# Tuning a minibinder against a pyruvate kinase C-terminal domain

The target is a pyruvate kinase C-terminal domain-containing protein from Candidatus Saccharimonas sp., and the binder has 68 residues.

Target sequence: MNDMPIEEGRTNRRLNAIAHAAVDVAHKVDATVIVAETHSGATAARIAACRPELPIIAVAPDPRVAQQLALSYATRSFVRPDSQQLGSDLTRELLSQGAFGDVSSVTAVIISGRQPGATGGTDTLSVRTFER

Starting design: MLSEEERLAVARYIYIIFSANGKFDEEKFKKEMKKYGLPDISIEELKDNTLRAEDVIFAEEFLKEINQ

This is the structural model for those sequences.
Amino acid sequence: MNDMPIEEGRTNRRLNAIAHAAVDVAHKVDATVIVAETHSGATAARIAACRPELPIIAVAPDPRVAQQLALSYATRSFVRPDSQQLGSDLTRELLSQGAFGDVSSVTAVIISGRQPGATGGTDTLSVRTFER
Amino acid sequence: MLSEEERLAVARYIYIIFSANGKFDEEKFKKEMKKYGLPDISIEELKDNTLRAEDVIFAEEFLKEINQ
């Protein structure tokens, strides 16, 4: 039988729900990529564990976190300082470099926290289409 | 019965799905809103393309249950 009174169990269920929502939305909108702005790496790792049929871009301010995430399923990791438009700016940069192949547009599901540097802050989801 | 916050969360979720890829079909969107009892929420109230993750989770669970 399950055993649930552990705080870690509740945190894991929330992270799993967020990851499933991100993947589900990505499929519904025919996204090209899932972009995780992450501090601890937890959200990005949970998305990778879902094994979506999409590439995952993880971006973290801590190079140790980014290095750890590079071993995750279908994940490319990047180190960038925190900023308001971190995932969007990185996605636009990668599109211009041809990282998504010979395409003129990319639809991304971007998962981010609202508190730079804070683990467990409010997570948000957005869907953005980038061109050229 | 959904609260105003919950109605808005569901409506914003639907808007994000329908407005993805820049191929927004307003007539189809309005039909979908009507299907879920939300025709009184205007597109202008929904033009925030960012949702709290909790609102996405709620909206997906709600729509899943209603579509059984």

The binder lays a short strand, around Thr50 and Leu51, alongside the target's strand at Leu125. Its first helix meets the target's Lys28, Val29 and Val127, while its third runs across the target helix bearing Arg14, Ile18 and Asp24.

All complexes here are modeled, and every binding outcome is a prediction drawn from them, not a measurement. Each candidate is built on and compared with the reference, the best design so far.

## E45R

Would E45R outcompete the reference for the target? Plausibly not; they are predicted to be evenly matched. Neither glutamate nor arginine makes steady target contact from this binder loop, which likely explains why reversing the charge matters little. Glu45 stays.

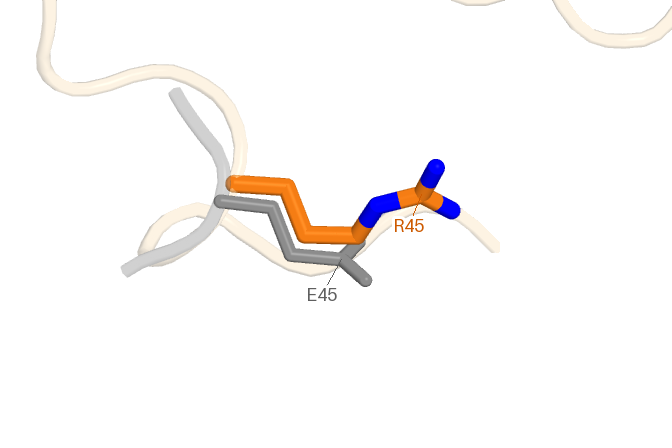
E45R, with the old side chain gray and the new one orange; target residues, blue in these close-ups, are too distant to appear here. Only one of the repeated predictions is pictured each time, with dashes for its possible hydrogen bonds; the description keeps to bonds found in a majority of the models.

## N21Y

Which binds more tightly, the N21Y candidate or the reference? The reference, the models suggest. The binder's loop residue Asn21 only grazes the target's Val29, Thr107 and Thr129. Tyrosine packs against Val29 and hydrogen-bonds to the target's Lys28 backbone, but binder Thr50 loses its packing on target Ser126. The bulky ring may gain local contacts at the expense of fit elsewhere.

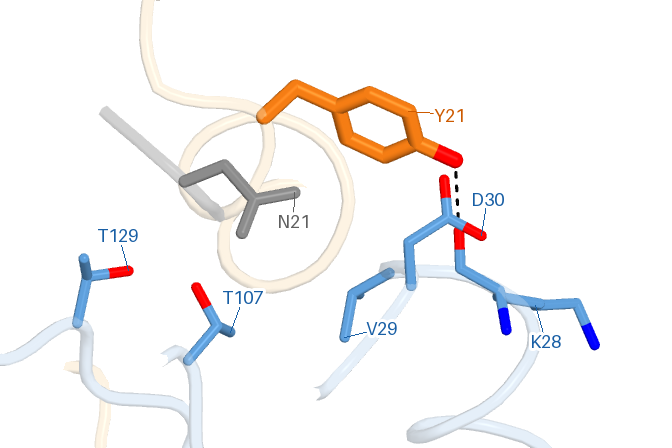
N21Y near the target's Lys28, Val29, Thr107 and Thr129.

## N49L

Following N49L, how does the binder compare with the reference? It is predicted to bind worse. Both side chains merely brush the target's Leu125, Ser126 and Val127, and binder Tyr13 even gains a hydrogen bond to target Lys28. The contacts don't explain the loss, and Asn49 stays.

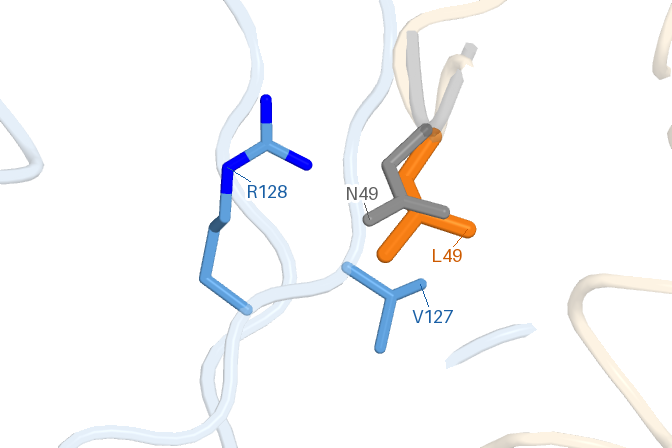
N49L beside the target's Val127 and Arg128.

## L51M

Does L51M hurt or help binding? It is predicted to help, and becomes the reference. This strand position keeps its backbone hydrogen bond with target Leu125. Nearby, binder Asn49 gains hydrogen bonding to the target's Val127 backbone, and binder Thr50 trades packing on target Ser126 for a hydrogen bond. Flexible, unbranched methionine may let the strands settle together better.

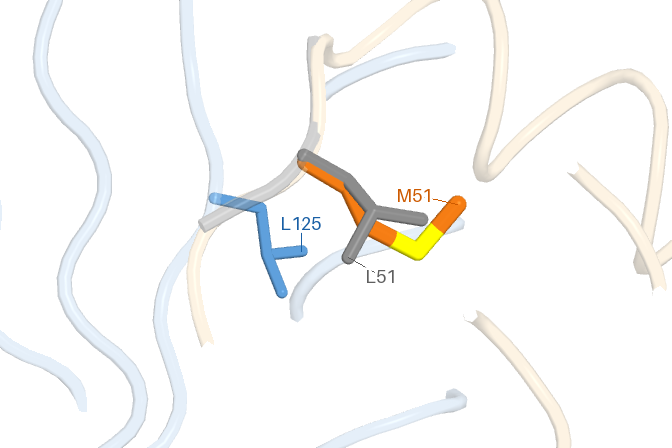
L51M beside the target's Leu125.

## I17F and K64I

Would I17F with K64I outcompete the reference? No, it is predicted to lose by a wide margin. In the binder's first helix, Ile17 packs on target Lys28, and phenylalanine reaches Val29 too. In the third helix, replacing Lys64 removes a salt bridge with target Asp24 and leaves no steady contact. Either the larger ring or the lost charge could be responsible.

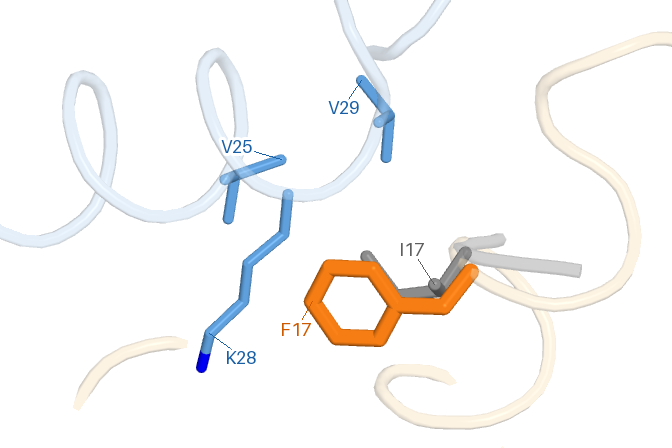
I17F facing the target's Val25, Lys28 and Val29.

## I16Y and V56Y

Which binds more tightly, the candidate with I16Y and V56Y or the reference? The reference is predicted to, by far. The binder's Ile16 and Val56 pack on the target's Val127 and Leu125, respectively. With both tyrosines, the binder cannot be placed reliably. Crowding is a reasonable guess, but neither change can be singled out.

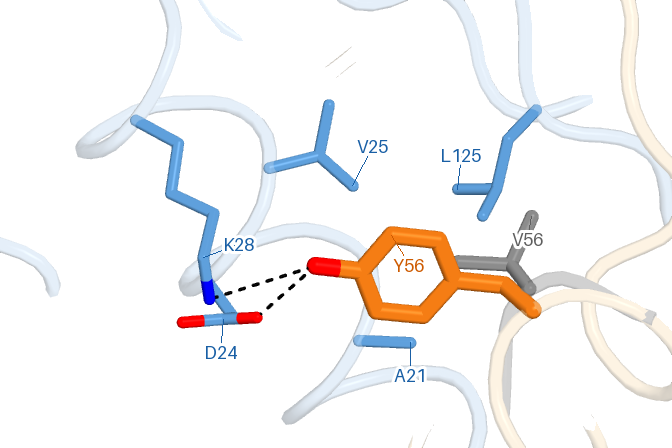
V56Y with the target's Ala21, Asp24, Val25, Lys28 and Leu125.

## I17E

Following I17E, how does binding compare? It is predicted to be far worse, although glutamate forms a salt bridge with target Lys28, where the binder's isoleucine packs in the reference. Lysine has a long hydrocarbon stem, and this one sits by the target's Val25 and Val29, so a nonpolar partner may be worth more than a complementary charge.

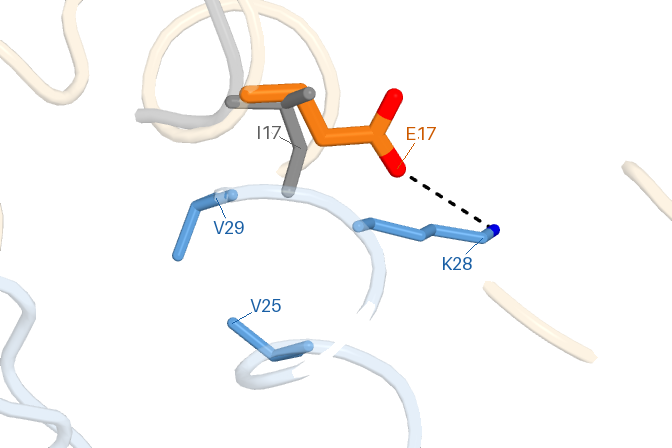
I17E facing the target's Val25, Lys28 and Val29.

## N49Q and I57W

Do N49Q and I57W together hurt or help? They are predicted to hurt badly. The longer glutamine loses binder Asn49's hydrogen bonding to the target's Val127 backbone, and the bond from binder Thr50 to target Ser126 goes too. Tryptophan keeps binder Ile57's packing on target Ala17 but loses Ile18. The strand pairing and helix packing both suffer, so the blame cannot be divided.

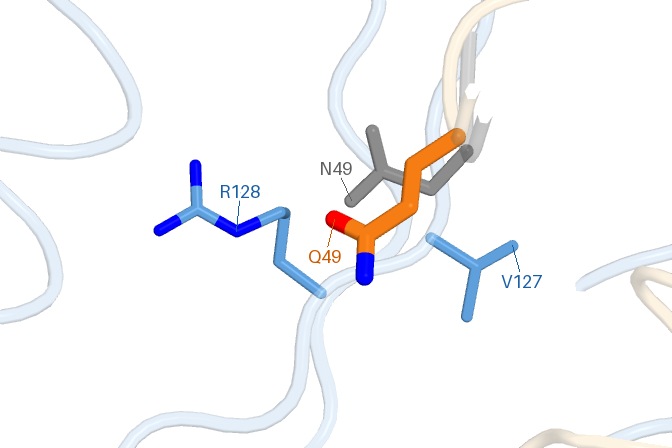
N49Q beside the target's Val127 and Arg128.

## E54D and I66A

Would E54D with I66A outcompete the reference? Yes, the prediction favors it, and both changes carry forward. In the binder's third helix, aspartate keeps Glu54's salt bridge with target Arg14, while position 66 has no steady target contact before or after. A shorter acid might hold the bridge with less flexibility, but the contacts don't reveal which change matters.

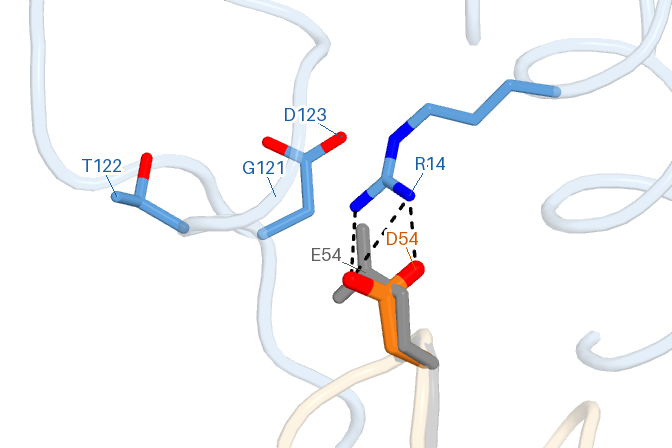
E54D near the target's Arg14, Gly121, Thr122 and Asp123.

## N49D and R52Q

Which binds more tightly, the candidate with N49D and R52Q or the reference? Neither; they look equivalent in the models. Aspartate keeps binder Asn49's backbone pairing with target Val127 and adds a salt bridge to target Arg128, but loses the other hydrogen bond to Val127. Glutamine gives up binder Arg52's bond to the target's Gly121 backbone. Gains and losses may cancel, and neither change is kept.

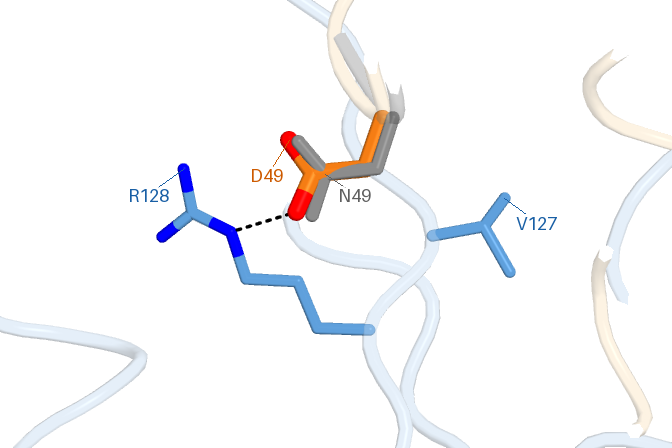
N49D beside the target's Val127 and Arg128.

## N67D

Following N67D, how does the binder compare? It is predicted to bind comparably, so Asn67 stays. This position near the binder's end has no steady target contact either way. Elsewhere, binder Asp54 gains a hydrogen bond to the target's Gly121 backbone and binder Glu60 a salt bridge to target Lys28, with no evident benefit.

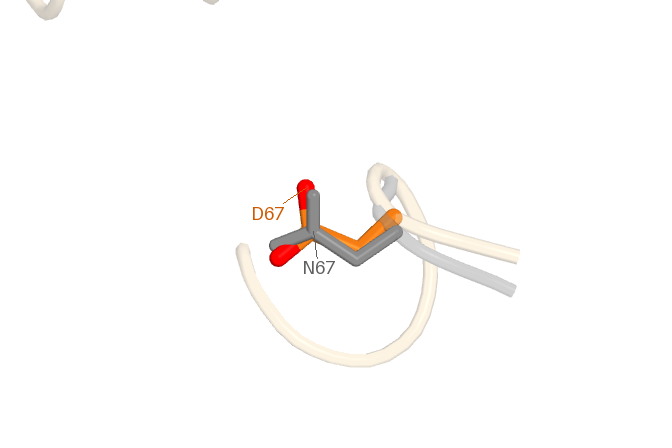
N67D, with no target residue near enough to draw.

## E60F

Does E60F hurt or help? It is predicted to help, and becomes the reference. The binder's Glu60 packs on target Ala21 and Asp24, bringing like charges together. Phenylalanine removes that repulsion and extends the packing to target His20, both plausible reasons for the gain. The binder's Tyr13 also gains a hydrogen bond to Asp24, and its Ile17 and Ala53 pick up the target's Val29 and Thr122, respectively.

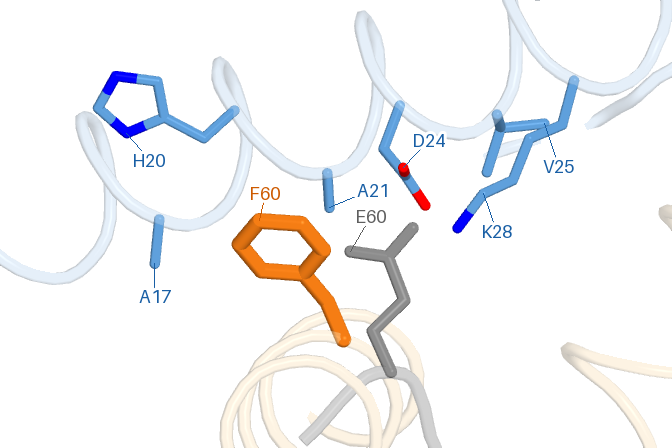
E60F against the target's His20, Ala21 and Asp24.

## M51P and F60I

Would M51P with F60I outcompete the reference? No, it is expected to lose. Proline retains binder Met51's backbone bond with target Leu125 and adds packing there. Isoleucine keeps only Ala21 from binder Phe60's target patch, and the binder's Tyr13 and Ile17 lose contacts too. The smaller footprint may matter, though proline could also strain the strand.

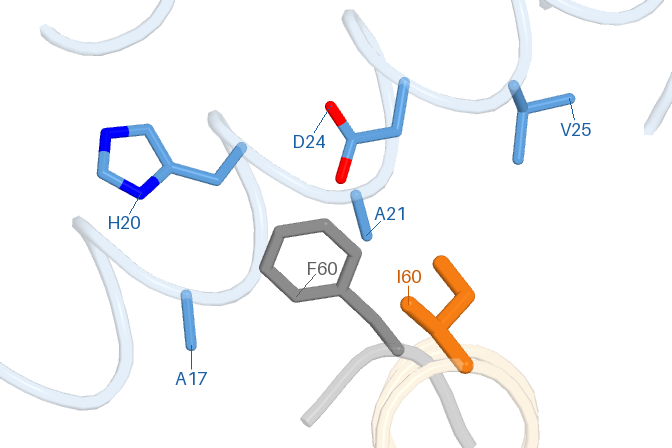
F60I against the target's His20, Ala21 and Asp24.

## V56I

Which binds more tightly, the V56I candidate or the reference? The models favor the reference. The binder's Val56 packs on both Ile18 and Leu125 of the target, whereas isoleucine keeps only Leu125. Binder Thr50 and Ala53 also lose packing on target Ser126 and Thr122. Even one extra carbon seems too much for this spot.

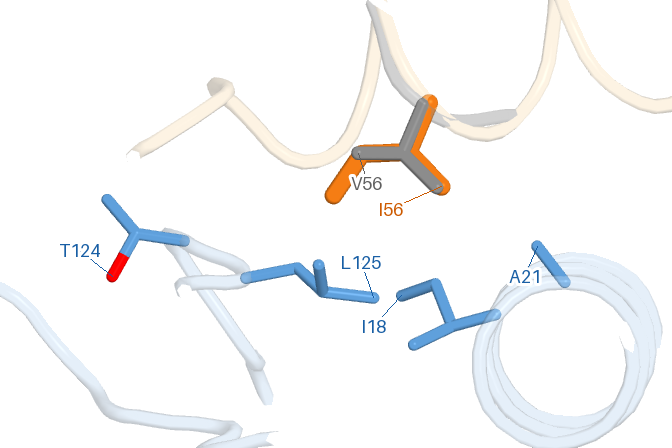
V56I among the target's Ile18, Ala21, Thr124 and Leu125.

## M51I and I57V

Following M51I and I57V, how does binding compare? It is predicted to be worse. Isoleucine at binder position 51 keeps the backbone bond to target Leu125 and adds packing. Valine at 57 still covers target Ala17 and Ile18 but no longer reaches Arg14, and the binder's Ile17, Thr50 and Val56 each lose some packing. The interface appears looser, though either change could be the cause.

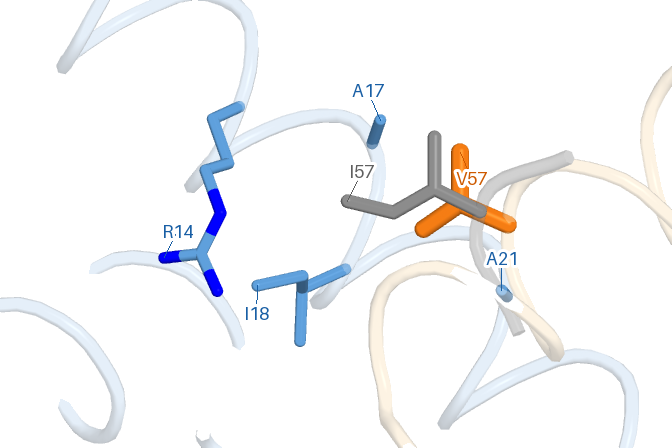
I57V near the target's Arg14, Ala17, Ile18 and Ala21.

## R52K

Does R52K hurt or help? Neither, by prediction, so Arg52 stays. Both side chains only skim the target around Asp123 and Thr124, and binder Thr50's lost packing on target Ser126 has no apparent cost. A swap that preserves charge at so light a contact probably alters little.

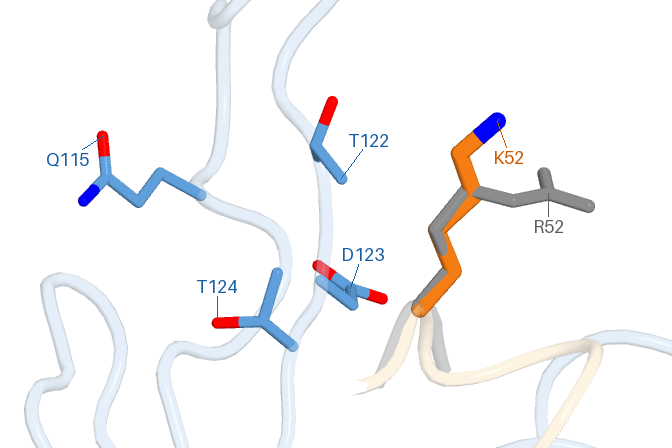
R52K near the target's Gln115, Thr122, Asp123 and Thr124.

## M51N

Would M51N outcompete the reference? No, it is predicted to lose. The backbone bond to target Leu125 survives, but the binder's Asn49 and Thr50 lose their hydrogen bonds to target Val127 and Ser126. The side chain at 51 therefore seems to influence how its neighbors pair, with short, polar asparagine supporting them less well than methionine.

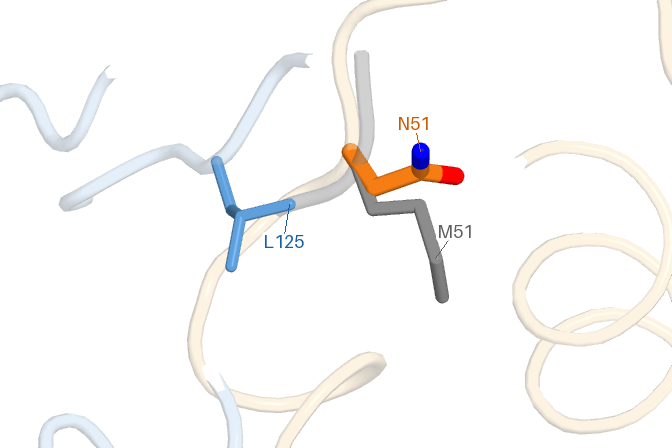
M51N beside the target's Leu125.

## The resulting design

The best design carries L51M, E54D, E60F and I66A. Its interface is modeled with confidence, and it is predicted to bind far better than the starting design.

Final sequence: MLSEEERLAVARYIYIIFSANGKFDEEKFKKEMKKYGLPDISIEELKDNTMRADDVIFAFEFLKEANQ

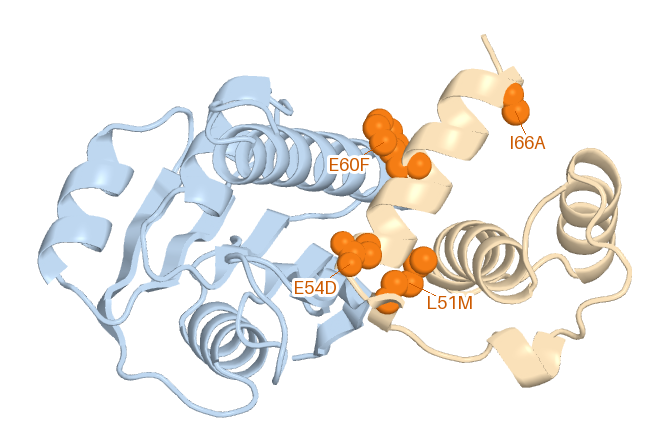
The final complex, with the target pale blue, the binder pale orange and the side chains that differ from the start as orange spheres.

## What this target wants

The predictions favor a binder that pairs with the target's backbone from Asp123 to Val127, using Ala53, Met51 and Asn49, while Thr50 hydrogen-bonds to target Ser126. Methionine fares best among the residues tried at 51. Position 49 appears to suit a short polar side chain, with aspartate tolerated alongside R52Q.

Against the target helix, the models favor closely sized nonpolar residues, the binder's Val56 and Ile57, and an aromatic Phe60 over the target's His20, Ala21 and Asp24. Binder position 54 pairs an acid with target Arg14, though aspartate's advantage is never separated from I66A. From the binder's first helix, Ile16, Ile17 and Ala20 supply nonpolar packing across the target's Val127, Lys28 and Val29, while Tyr13 hydrogen-bonds to Asp24.

The predictions argue against an acid at binder position 17 or 60, and against extra bulk at 21 or 56. Large aromatics at 16, 17 and 57 are suspect too, but appear only in paired changes. The swaps tried at 45, 52 and 67 offer no predicted gain, and a new salt bridge alone is no assurance of a better fit.